Designing a minibinder against Mini-ribonuclease 3

The target is Mini-ribonuclease 3 from a Clostridiales bacterium.

Target sequence: MQDGSLFPQPLSPQDARLKNPLALAFIGDTVWDLLVRSRLLRSPHRVNTLHRQAIALVNAGAQAQALARLLPLLSQEEADVLRRGQNAHARHMVPKNQDPVAYSQATGLEALLGYLYLSGQEARILELFDIAVPMP

Starting binder sequence: MSEIDRHIRALKASYDALHDRGLDGSLQRKLADLVGFIEQLRDADRAGDPEAFGWFRRAVARAEYHLRQYGRFDEFRRFLRQ

In silico complex, binder last:
Amino acid sequence: MQDGSLFPQPLSPQDARLKNPLALAFIGDTVWDLLVRSRLLRSPHRVNTLHRQAIALVNAGAQAQALARLLPLLSQEEADVLRRGQNAHARHMVPKNQDPVAYSQATGLEALLGYLYLSGQEARILELFDIAVPMP
Amino acid sequence: MSEIDRHIRALKASYDALHDRGLDGSLQRKLADLVGFIEQLRDADRAGDPEAFGWFRRAVARAEYHLRQYGRFDEFRRFLRQ
Repeated sequence: MQDGSLFPQPLSPQDARLKNPLALAFIGDTVWDLLVRSRLLRSPHRVNTLHRQAIALVNAGAQAQALARLLPLLSQEEADVLRRGQNAHARHMVPKNQDPVAYSQATGLEALLGYLYLSGQEARILELFDIAVPMP
Repeated sequence: MSEIDRHIRALKASYDALHDRGLDGSLQRKLADLVGFIEQLRDADRAGDPEAFGWFRRAVARAEYHLRQYGRFDEFRRFLRQ
């Protein structure tokens, strides 16, 4: 395996699933950001427009909508990882006036992406991302 | 106070200073999740995990990235100096 790969030496799905859900979400936050920015750079938009569009796609509401599109396609293992991520956030730090369902769903999506990343499931990540964020 | 504890305090202060629902609400979620992860890394560091501090630095870098994207980095730096 080459050094410097975007996908490090993969863990087994079982080992990746056992990682702390907030650690998975930490990685998945970066994976989502990378995928969003990569999608947007294929557009002929200006740089300032790309920055604003990237922020709009990484917010919790947008991530929750994306998750709703891919929920019926998740395996039981993937759904379990998502649920663990949804339940992992610090309860006392939930923002006021934030929809708690959308808030927890965003963390769940990021945990799922972190799981897929650490287990080397690149094709699955791309498949789910295309469903979650459809091309116009 | 340890470096990790100082960062946890400053990130929580940054979280508490946010008032808006929209983009600040998204920043609040990212900070809350990262604080939760960093608290677990503090526990691991106290338990002698030699890699915990390296992961703490990576998690802080991610929090700083989000703070910069929302224009809140200078405020966080002020809390960190306190």

All structures and binding outcomes here are computational predictions, and none has been measured.

Round 1 assesses the variant carrying K30E, W55E and R62D, and its predicted binding is far weaker than that of the starting design, our first incumbent. In the incumbent, binder Lys30 on helix 2 forms salt bridges with target Asp29 and Glu110. On helix 3, binder Arg62 pairs with target Asp29 and Asp33, and both it and binder Trp55 rest against target Phe26. The variant cannot be placed reliably on the target. Acids facing acids probably repel, though the mutations cannot be judged separately. As after any loss, the next round starts from the unchanged incumbent.

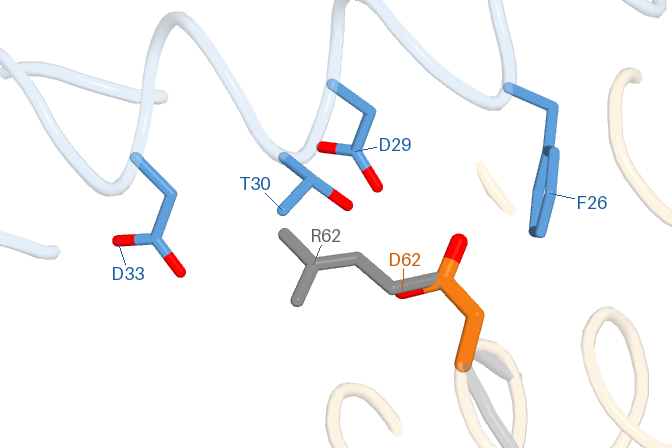
R62D laid onto the incumbent's pose near target Phe26, Asp29, Thr30 and Asp33, with the old side chain gray, the new one orange and target residues blue. Only one of the repeated predictions is pictured each time, with dashes for its possible hydrogen bonds; the text counts only contacts that most of the models share.

In round 2, under A32K and D33Q, predicted affinity moves sharply downward. Binder Lys32 keeps alanine's contact with target Met93, bonds to its backbone and reaches Pro95. Binder Gln33 keeps a hydrogen bond to target Thr107 and replaces an awkward like-charge approach to Glu110 with a hydrogen bond, but packs against His89 instead of Leu22. Elsewhere, binder Tyr15 loses its bonds to the backbone of target Met93 and Val94. The local changes look attractive, and the contacts do not readily explain so large a drop.

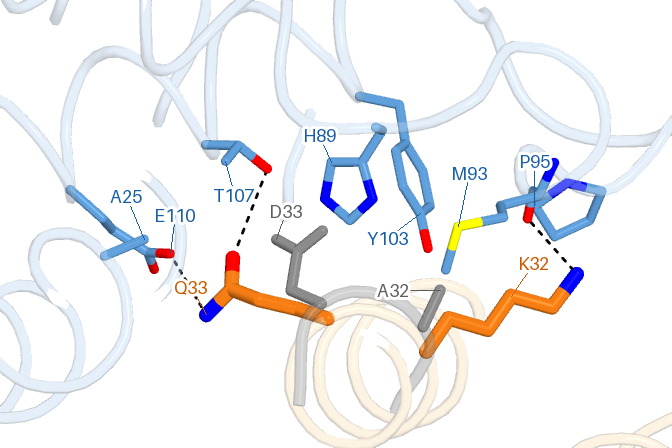
D33Q and A32K with target His89, Met93, Pro95, Thr107 and Glu110.

If R29L and F37L are applied, as in round 3, binding is expected to go down. Binder Arg29 hydrogen-bonds to target Gln63 and Thr107, lies against Tyr103 and Ala106, and forms a salt bridge with Glu110. Leucine retains only the Tyr103 contact. Binder Leu37 still meets target Leu22, Ala23 and Phe26, as phenylalanine does, so the loss of arginine's polar network is the likelier cause.

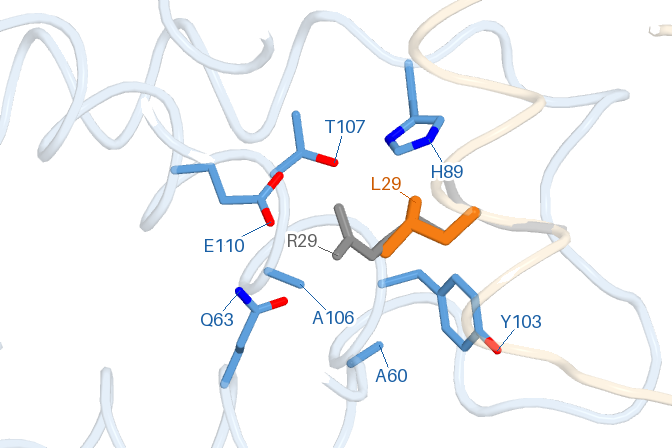
R29L with target Gln63, Tyr103, Ala106, Thr107 and Glu110.

Bearing R29L and V35W in round 4, the binder is predicted to bind much less strongly. Binder Leu29 again lacks the polar network and touches only target Gln98 and Tyr103. Binder Val35 sits against target Met93, whereas tryptophan finds no stable partner. The binder shifts on the target, and its Tyr15 lets go of target Met93 and Val94. The bulky ring may fit poorly beside this loop, compounding the loss of arginine.

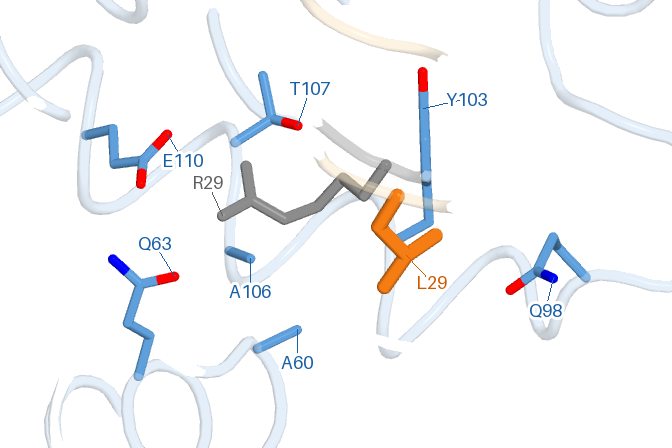
R29L with target Gln63, Gln98, Tyr103, Thr107 and Glu110.

For R29N, F37A and H66F in round 5, computed binding is far lower. No dependable bound arrangement emerges, so we reason from what is removed. Asparagine lacks the reach and charge of binder Arg29, alanine strips away the ring covering target Leu22, Ala23 and Phe26, and phenylalanine cannot reproduce the hydrogen bond from binder His66 to target Asp29. Any of these could contribute.

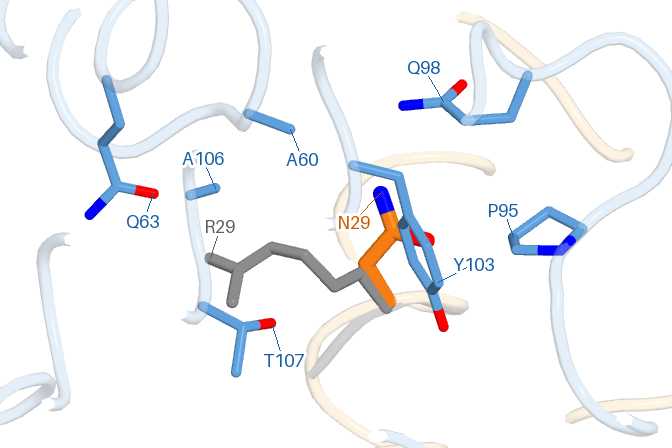
R29N laid onto the incumbent's pose near target Ala60, Gln63, Tyr103 and Thr107.

Round 6 assesses D33W alone, and its modelled binding is far weaker than the incumbent's. Binder Asp33 nestles against target Leu22 and Thr107 and hydrogen-bonds to the latter. Tryptophan removes the negative charge near target Glu110, yet the complex no longer takes a clear shape. Since glutamine here also belongs to a losing variant, the site may need a short polar side chain.

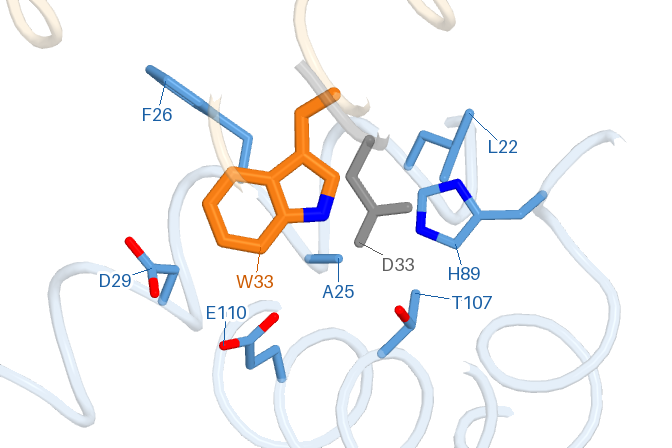
D33W with target Leu22, Phe26, His89, Thr107 and Glu110.

Under F37L and R62H in round 7, predicted affinity falls steeply. Binder His62 still touches target Phe26 and hydrogen-bonds to Asp29, but the salt bridges to target Asp29 and Asp33 are gone. Binder Leu37 keeps the same neighbours as before, while binder Leu34 and Trp55 come away from target Phe26. Both lost charge pairing and a looser cover over that ring are plausible causes.

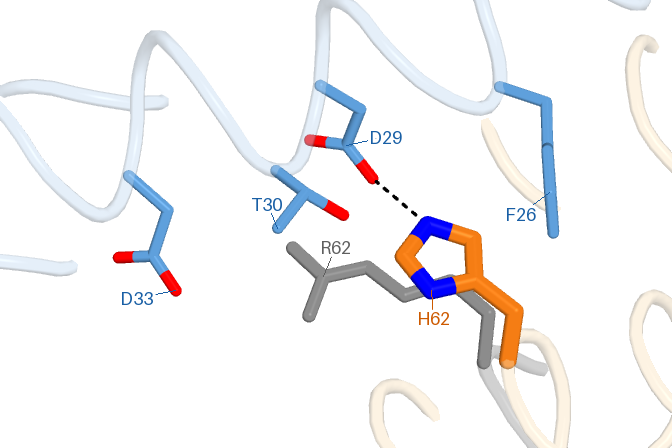
R62H with target Phe26, Asp29, Thr30 and Asp33.

If the binder takes Q40W and R62N in round 8, binding is predicted to go down. Binder Trp40 merely leans on target Asn20, where glutamine makes a hydrogen bond. Binder Asn62 touches target Phe26 but engages neither nearby aspartate. The drop is milder than in round 7, perhaps because binder His19 now meets both Pro95 and Lys96 of the target and the packing around target Phe26 survives.

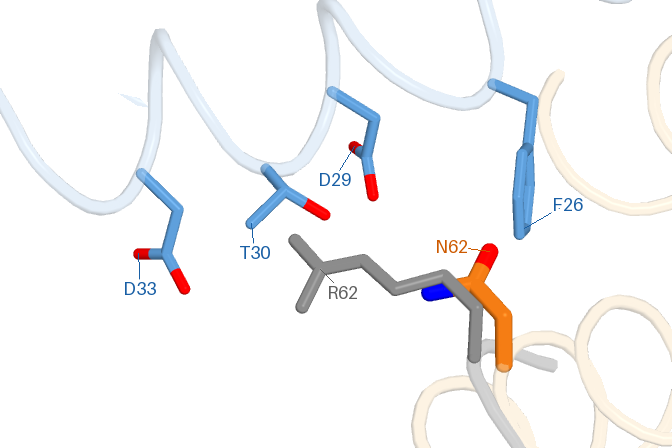
R62N with target Phe26, Asp29, Thr30 and Asp33.

Carrying R58Y, R62E and Y65G in round 9, the binder is expected to hold the target far less strongly. Its bound position becomes uncertain. In the incumbent, binder Arg58 only grazes target Phe26, while binder Tyr65 hydrogen-bonds to target Asp33 and Arg37. Glycine cannot make those bonds and tends to destabilize helices, and glutamate at binder position 62 would face the target's aspartates. Helix 3 probably loses much of its grip.

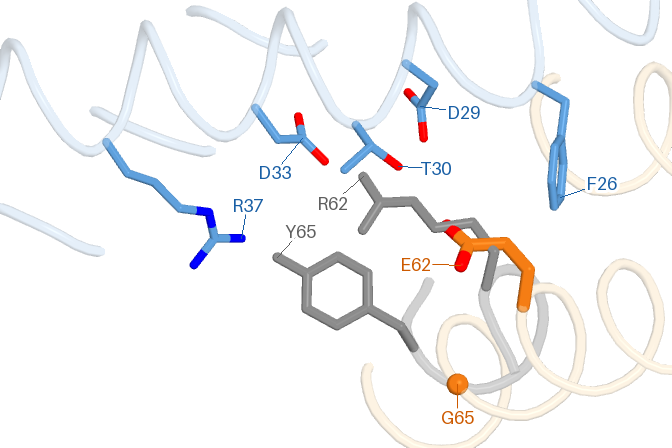
R62E and Y65G with target Phe26, Asp29, Thr30, Asp33 and Arg37.

For A32L and R62G in round 10, predicted binding is much lower, again without a trustworthy model of the complex. Leucine adds bulk where binder Ala32 meets target Met93, and glycine deletes the side chain that bridges target Asp29 and Asp33. Earlier rounds make the missing arginine a natural suspect, but they do not clear the leucine.

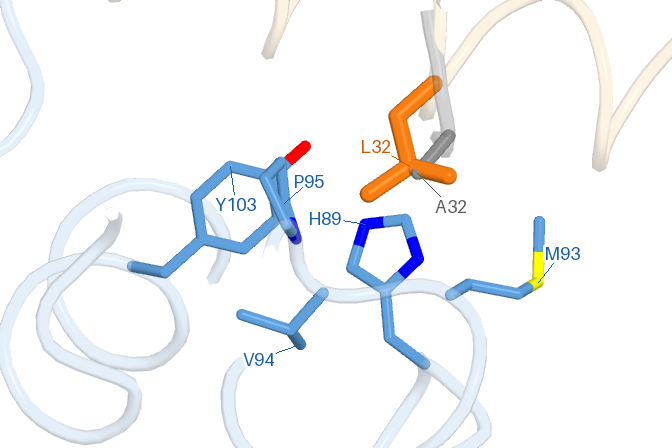
A32L with target His89, Met93, Val94, Pro95 and Tyr103.

It is the Y15F variant that round 11 assesses, and its predicted binding is stronger than the incumbent's. Without the hydroxyl, this helix 1 residue gives up its hydrogen bonds to the backbone of target Met93 and Val94, but its ring stays against Met93. Binder His19 now bonds to the backbone of target Val94 and touches Lys96, and binder Gln28 bonds to the backbone of that lysine. Removing one polar group apparently lets the target loop settle against other partners. Y15F is carried forward.

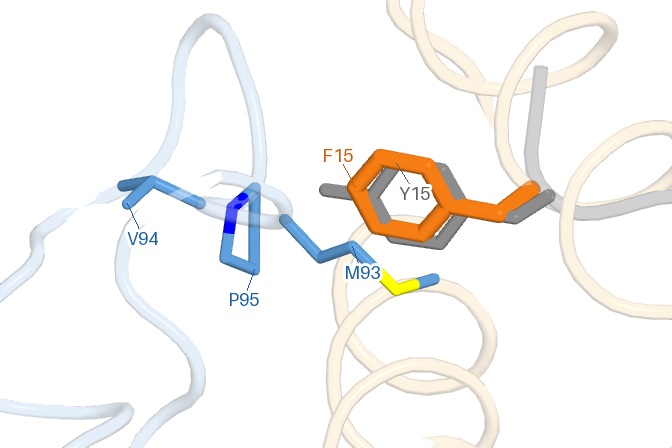
Y15F with target Met93, Val94 and Pro95.

In round 12, under R58F and R62H, computed affinity drops far below that of the new incumbent. Binder Phe58 gains real contact with target Phe26, but binder His62 again offers only a hydrogen bond to target Asp29 in place of the salt bridges. Binder His19 also loses its bond to target Val94. Extra aromatic packing seems a poor exchange for charge pairing.

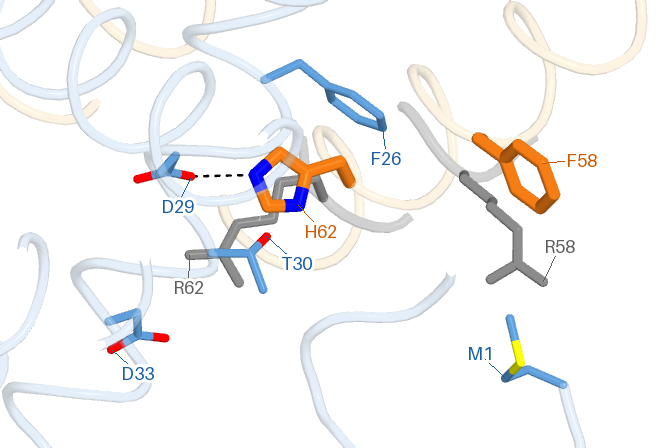
R62H and R58F with target Met1, Phe26, Asp29, Thr30 and Asp33.

If R58I is applied alone, as in round 13, modelled binding goes down. Binder Ile58 packs against target Phe26, which arginine hardly reaches, and no other contact changes, so the contacts do not explain the result. Arginine might help through longer-range attraction to the target's acids, or by suiting a helix better than isoleucine does.

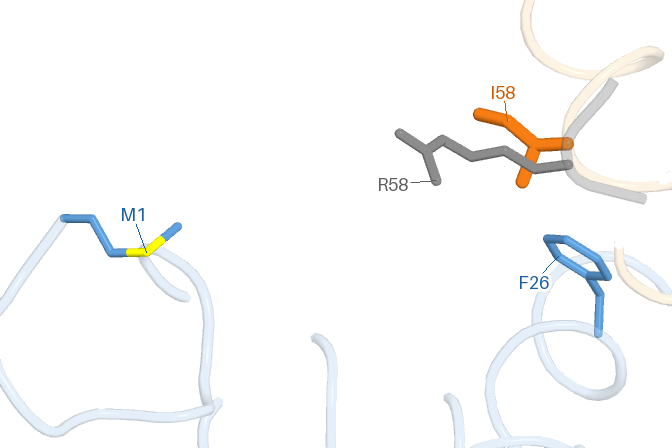
R58I with target Met1 and Phe26.

Bearing D16Y and S26D in round 14, the binder is predicted to bind more strongly. Binder Asp16 has no lasting target contact, whereas the longer tyrosine hydrogen-bonds to the backbone of target His92. Binder Asp26 preserves serine's contact with target Asn59 and its bond to the Ala60 backbone, and its own backbone now bonds to target Tyr103. Either mutation could supply the gain, and both join the incumbent.

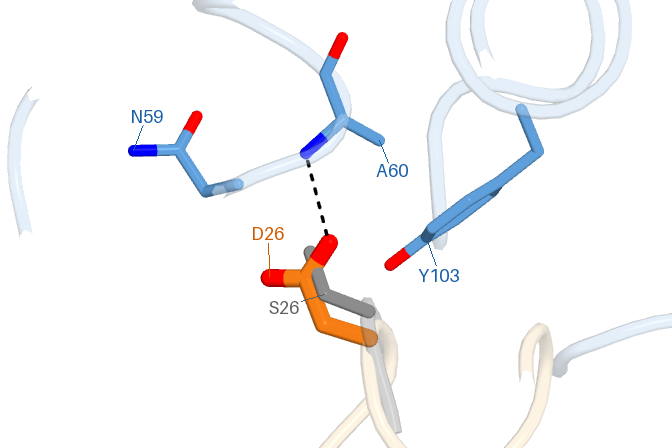
S26D with target Asn59, Ala60 and Tyr103.

For D26N and R62K in round 15, predicted binding is lower. Binder Asn26 stays with target Asn59 and Ala60, trading the Tyr103 bond for one to the backbone of target Val58. Binder Lys62 keeps the salt bridge to target Asp29 and bonds to Thr30 and the Phe26 backbone, but loses target Asp33. Lysine's compact amino group probably spans these acids less well than arginine's broad guanidinium, although D26N may share the cost.

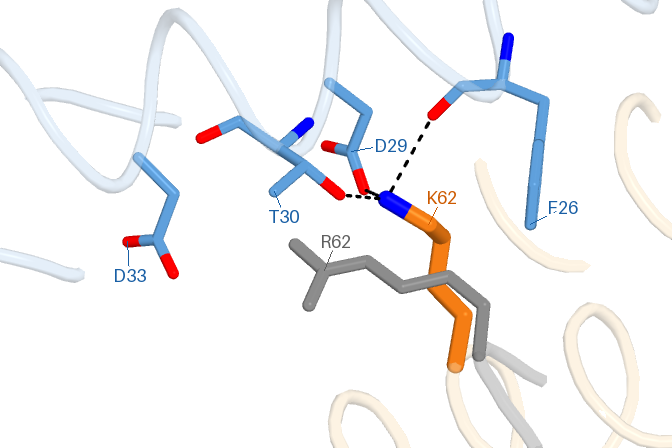
R62K with target Phe26, Asp29, Thr30 and Asp33.

Round 16 assesses G36A, F37W and Q40H together, and predicted binding is stronger than the incumbent's. Binder Ala36 reaches target Ala90, where glycine only brushes Leu22. Binder Trp37 keeps target Leu22, Ala23 and Phe26 and extends to Asn20, while binder His40 gives up the hydrogen bond to that asparagine. The binder backbone at Gly22 and Gly25 now bonds to target Asn97 and Gln98 respectively, and its bonds to target Tyr103 disappear. Fuller nonpolar packing plausibly outweighs the losses, but no mutation is isolated. All three are carried forward.

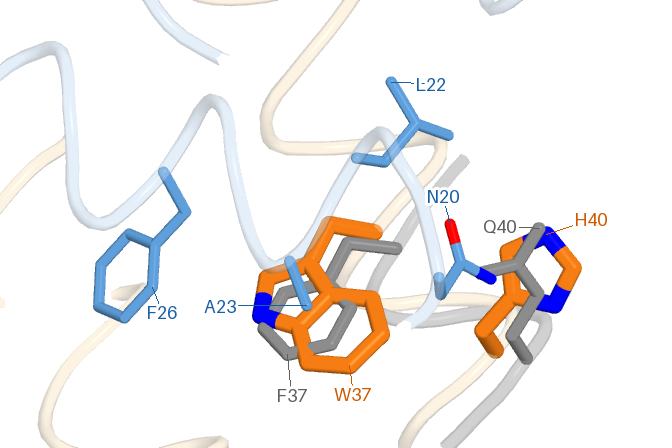
F37W and Q40H with target Asn20, Leu22, Ala23 and Phe26.

Under G25Q, A32L and V35S in round 17, expected affinity moves a long way downward. Binder Gln25 lies against target Gln98 but loses glycine's backbone bond to it. Binder Leu32 gains contact with target Met93, while binder Ser35 and Lys12 no longer reach it. The bonds from binder His19 and Gly22 to target Val94 and Asn97 also go. Together these changes suggest a disturbed fit along the whole target loop.

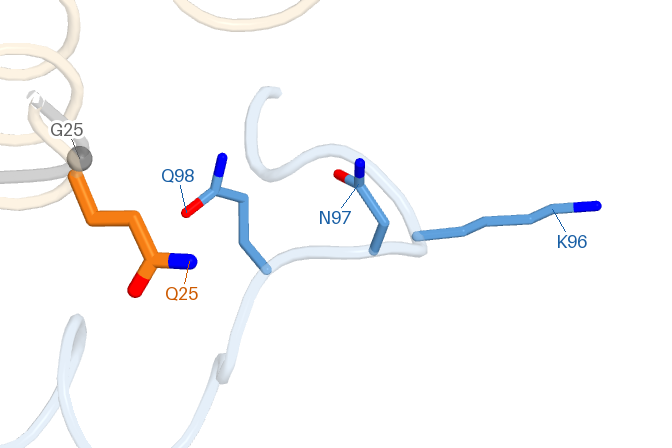
G25Q with target Lys96, Asn97 and Gln98.

If R62F alone is applied in round 18, binding is predicted to go down sharply. In the incumbent, binder Arg62 packs against target Phe26, hydrogen-bonds to Thr30 and the Asp29 backbone, and pairs with target Asp29 and Asp33. With phenylalanine, no convincing complex is found. A ring could in principle supply packing but none of the polar interactions, so this single mutation supports the view that arginine's charged end matters.

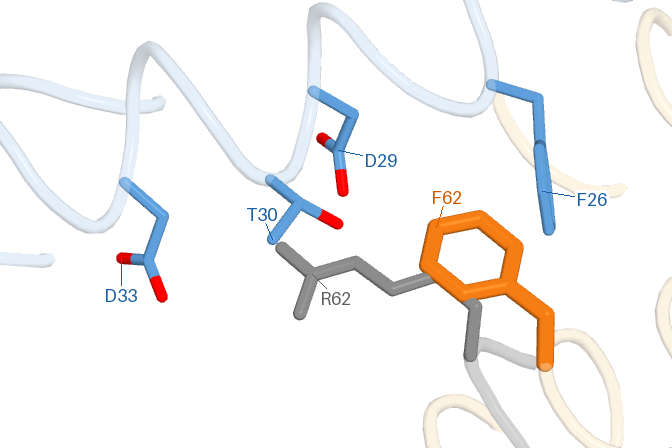
R62F with target Phe26, Asp29, Thr30 and Asp33.

With K30R and R62H in round 19, the binder is modelled as binding less strongly. Binder Arg30 keeps lysine's salt bridges to target Asp29 and Glu110 and adds a bond to the Val58 backbone. Binder His62 touches target Phe26 and hydrogen-bonds to Asp29, but forms no salt bridge. The loss is smaller than in the other histidine rounds. Arg30 may compensate in part, but the incumbent and the accompanying mutations also differ.

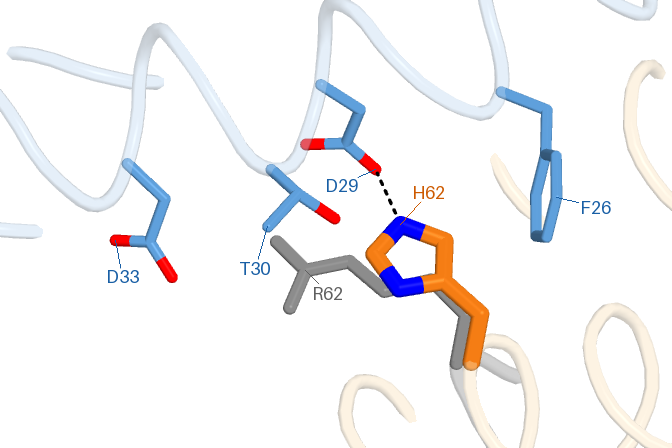
R62H with target Phe26, Asp29, Thr30 and Asp33.

The best design overall is the incumbent from round 16, which carries Y15F, D16Y, S26D, G36A, F37W and Q40H. It is predicted to bind far more strongly than the starting design, and its interface is modelled with confidence.

Final binder sequence: MSEIDRHIRALKASFYALHDRGLDGDLQRKLADLVAWIEHLRDADRAGDPEAFGWFRRAVARAEYHLRQYGRFDEFRRFLRQ

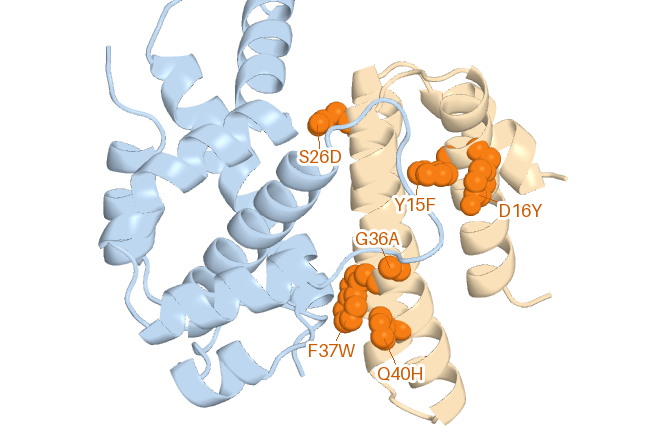
The whole final complex, with the target pale blue, the binder pale orange and side chains that differ from the start as orange spheres.

The predictions favor positive charge facing the target's acids. Binder Arg62 spans target Asp29 and Asp33, binder Lys30 pairs with target Asp29 and Glu110, and binder Arg29 engages target Glu110 and Gln63. Every variant replacing Arg62 or Arg29 fares worse, even with lysine at 62, although only R62F isolates the effect. Binder Tyr65, His66 and Gln69 add hydrogen bonds nearby, and binder position 58 does better with arginine than isoleucine.

They also favor nonpolar cover over target Phe26, supplied by binder Leu34, Trp37 and Trp55, with Trp37 extending across target Leu22 and Ala23 and binder Ala36 meeting target Ala90. Along the target loop from His92 to Gln98, they favor binder Phe15 and Val35 against the methionine, with hydrogen bonds from binder Tyr16, His19, Asp26 and Gln28 and from the backbone of binder Gly22 and Gly25.

The changes to avoid, on these predictions, are acidic or neutral replacements for the binder's key basic residues and larger side chains in place of binder Asp33. Added bulk at binder positions 25 and 32 and replacements for Val35 also look unfavorable, though that evidence comes only from combined mutations.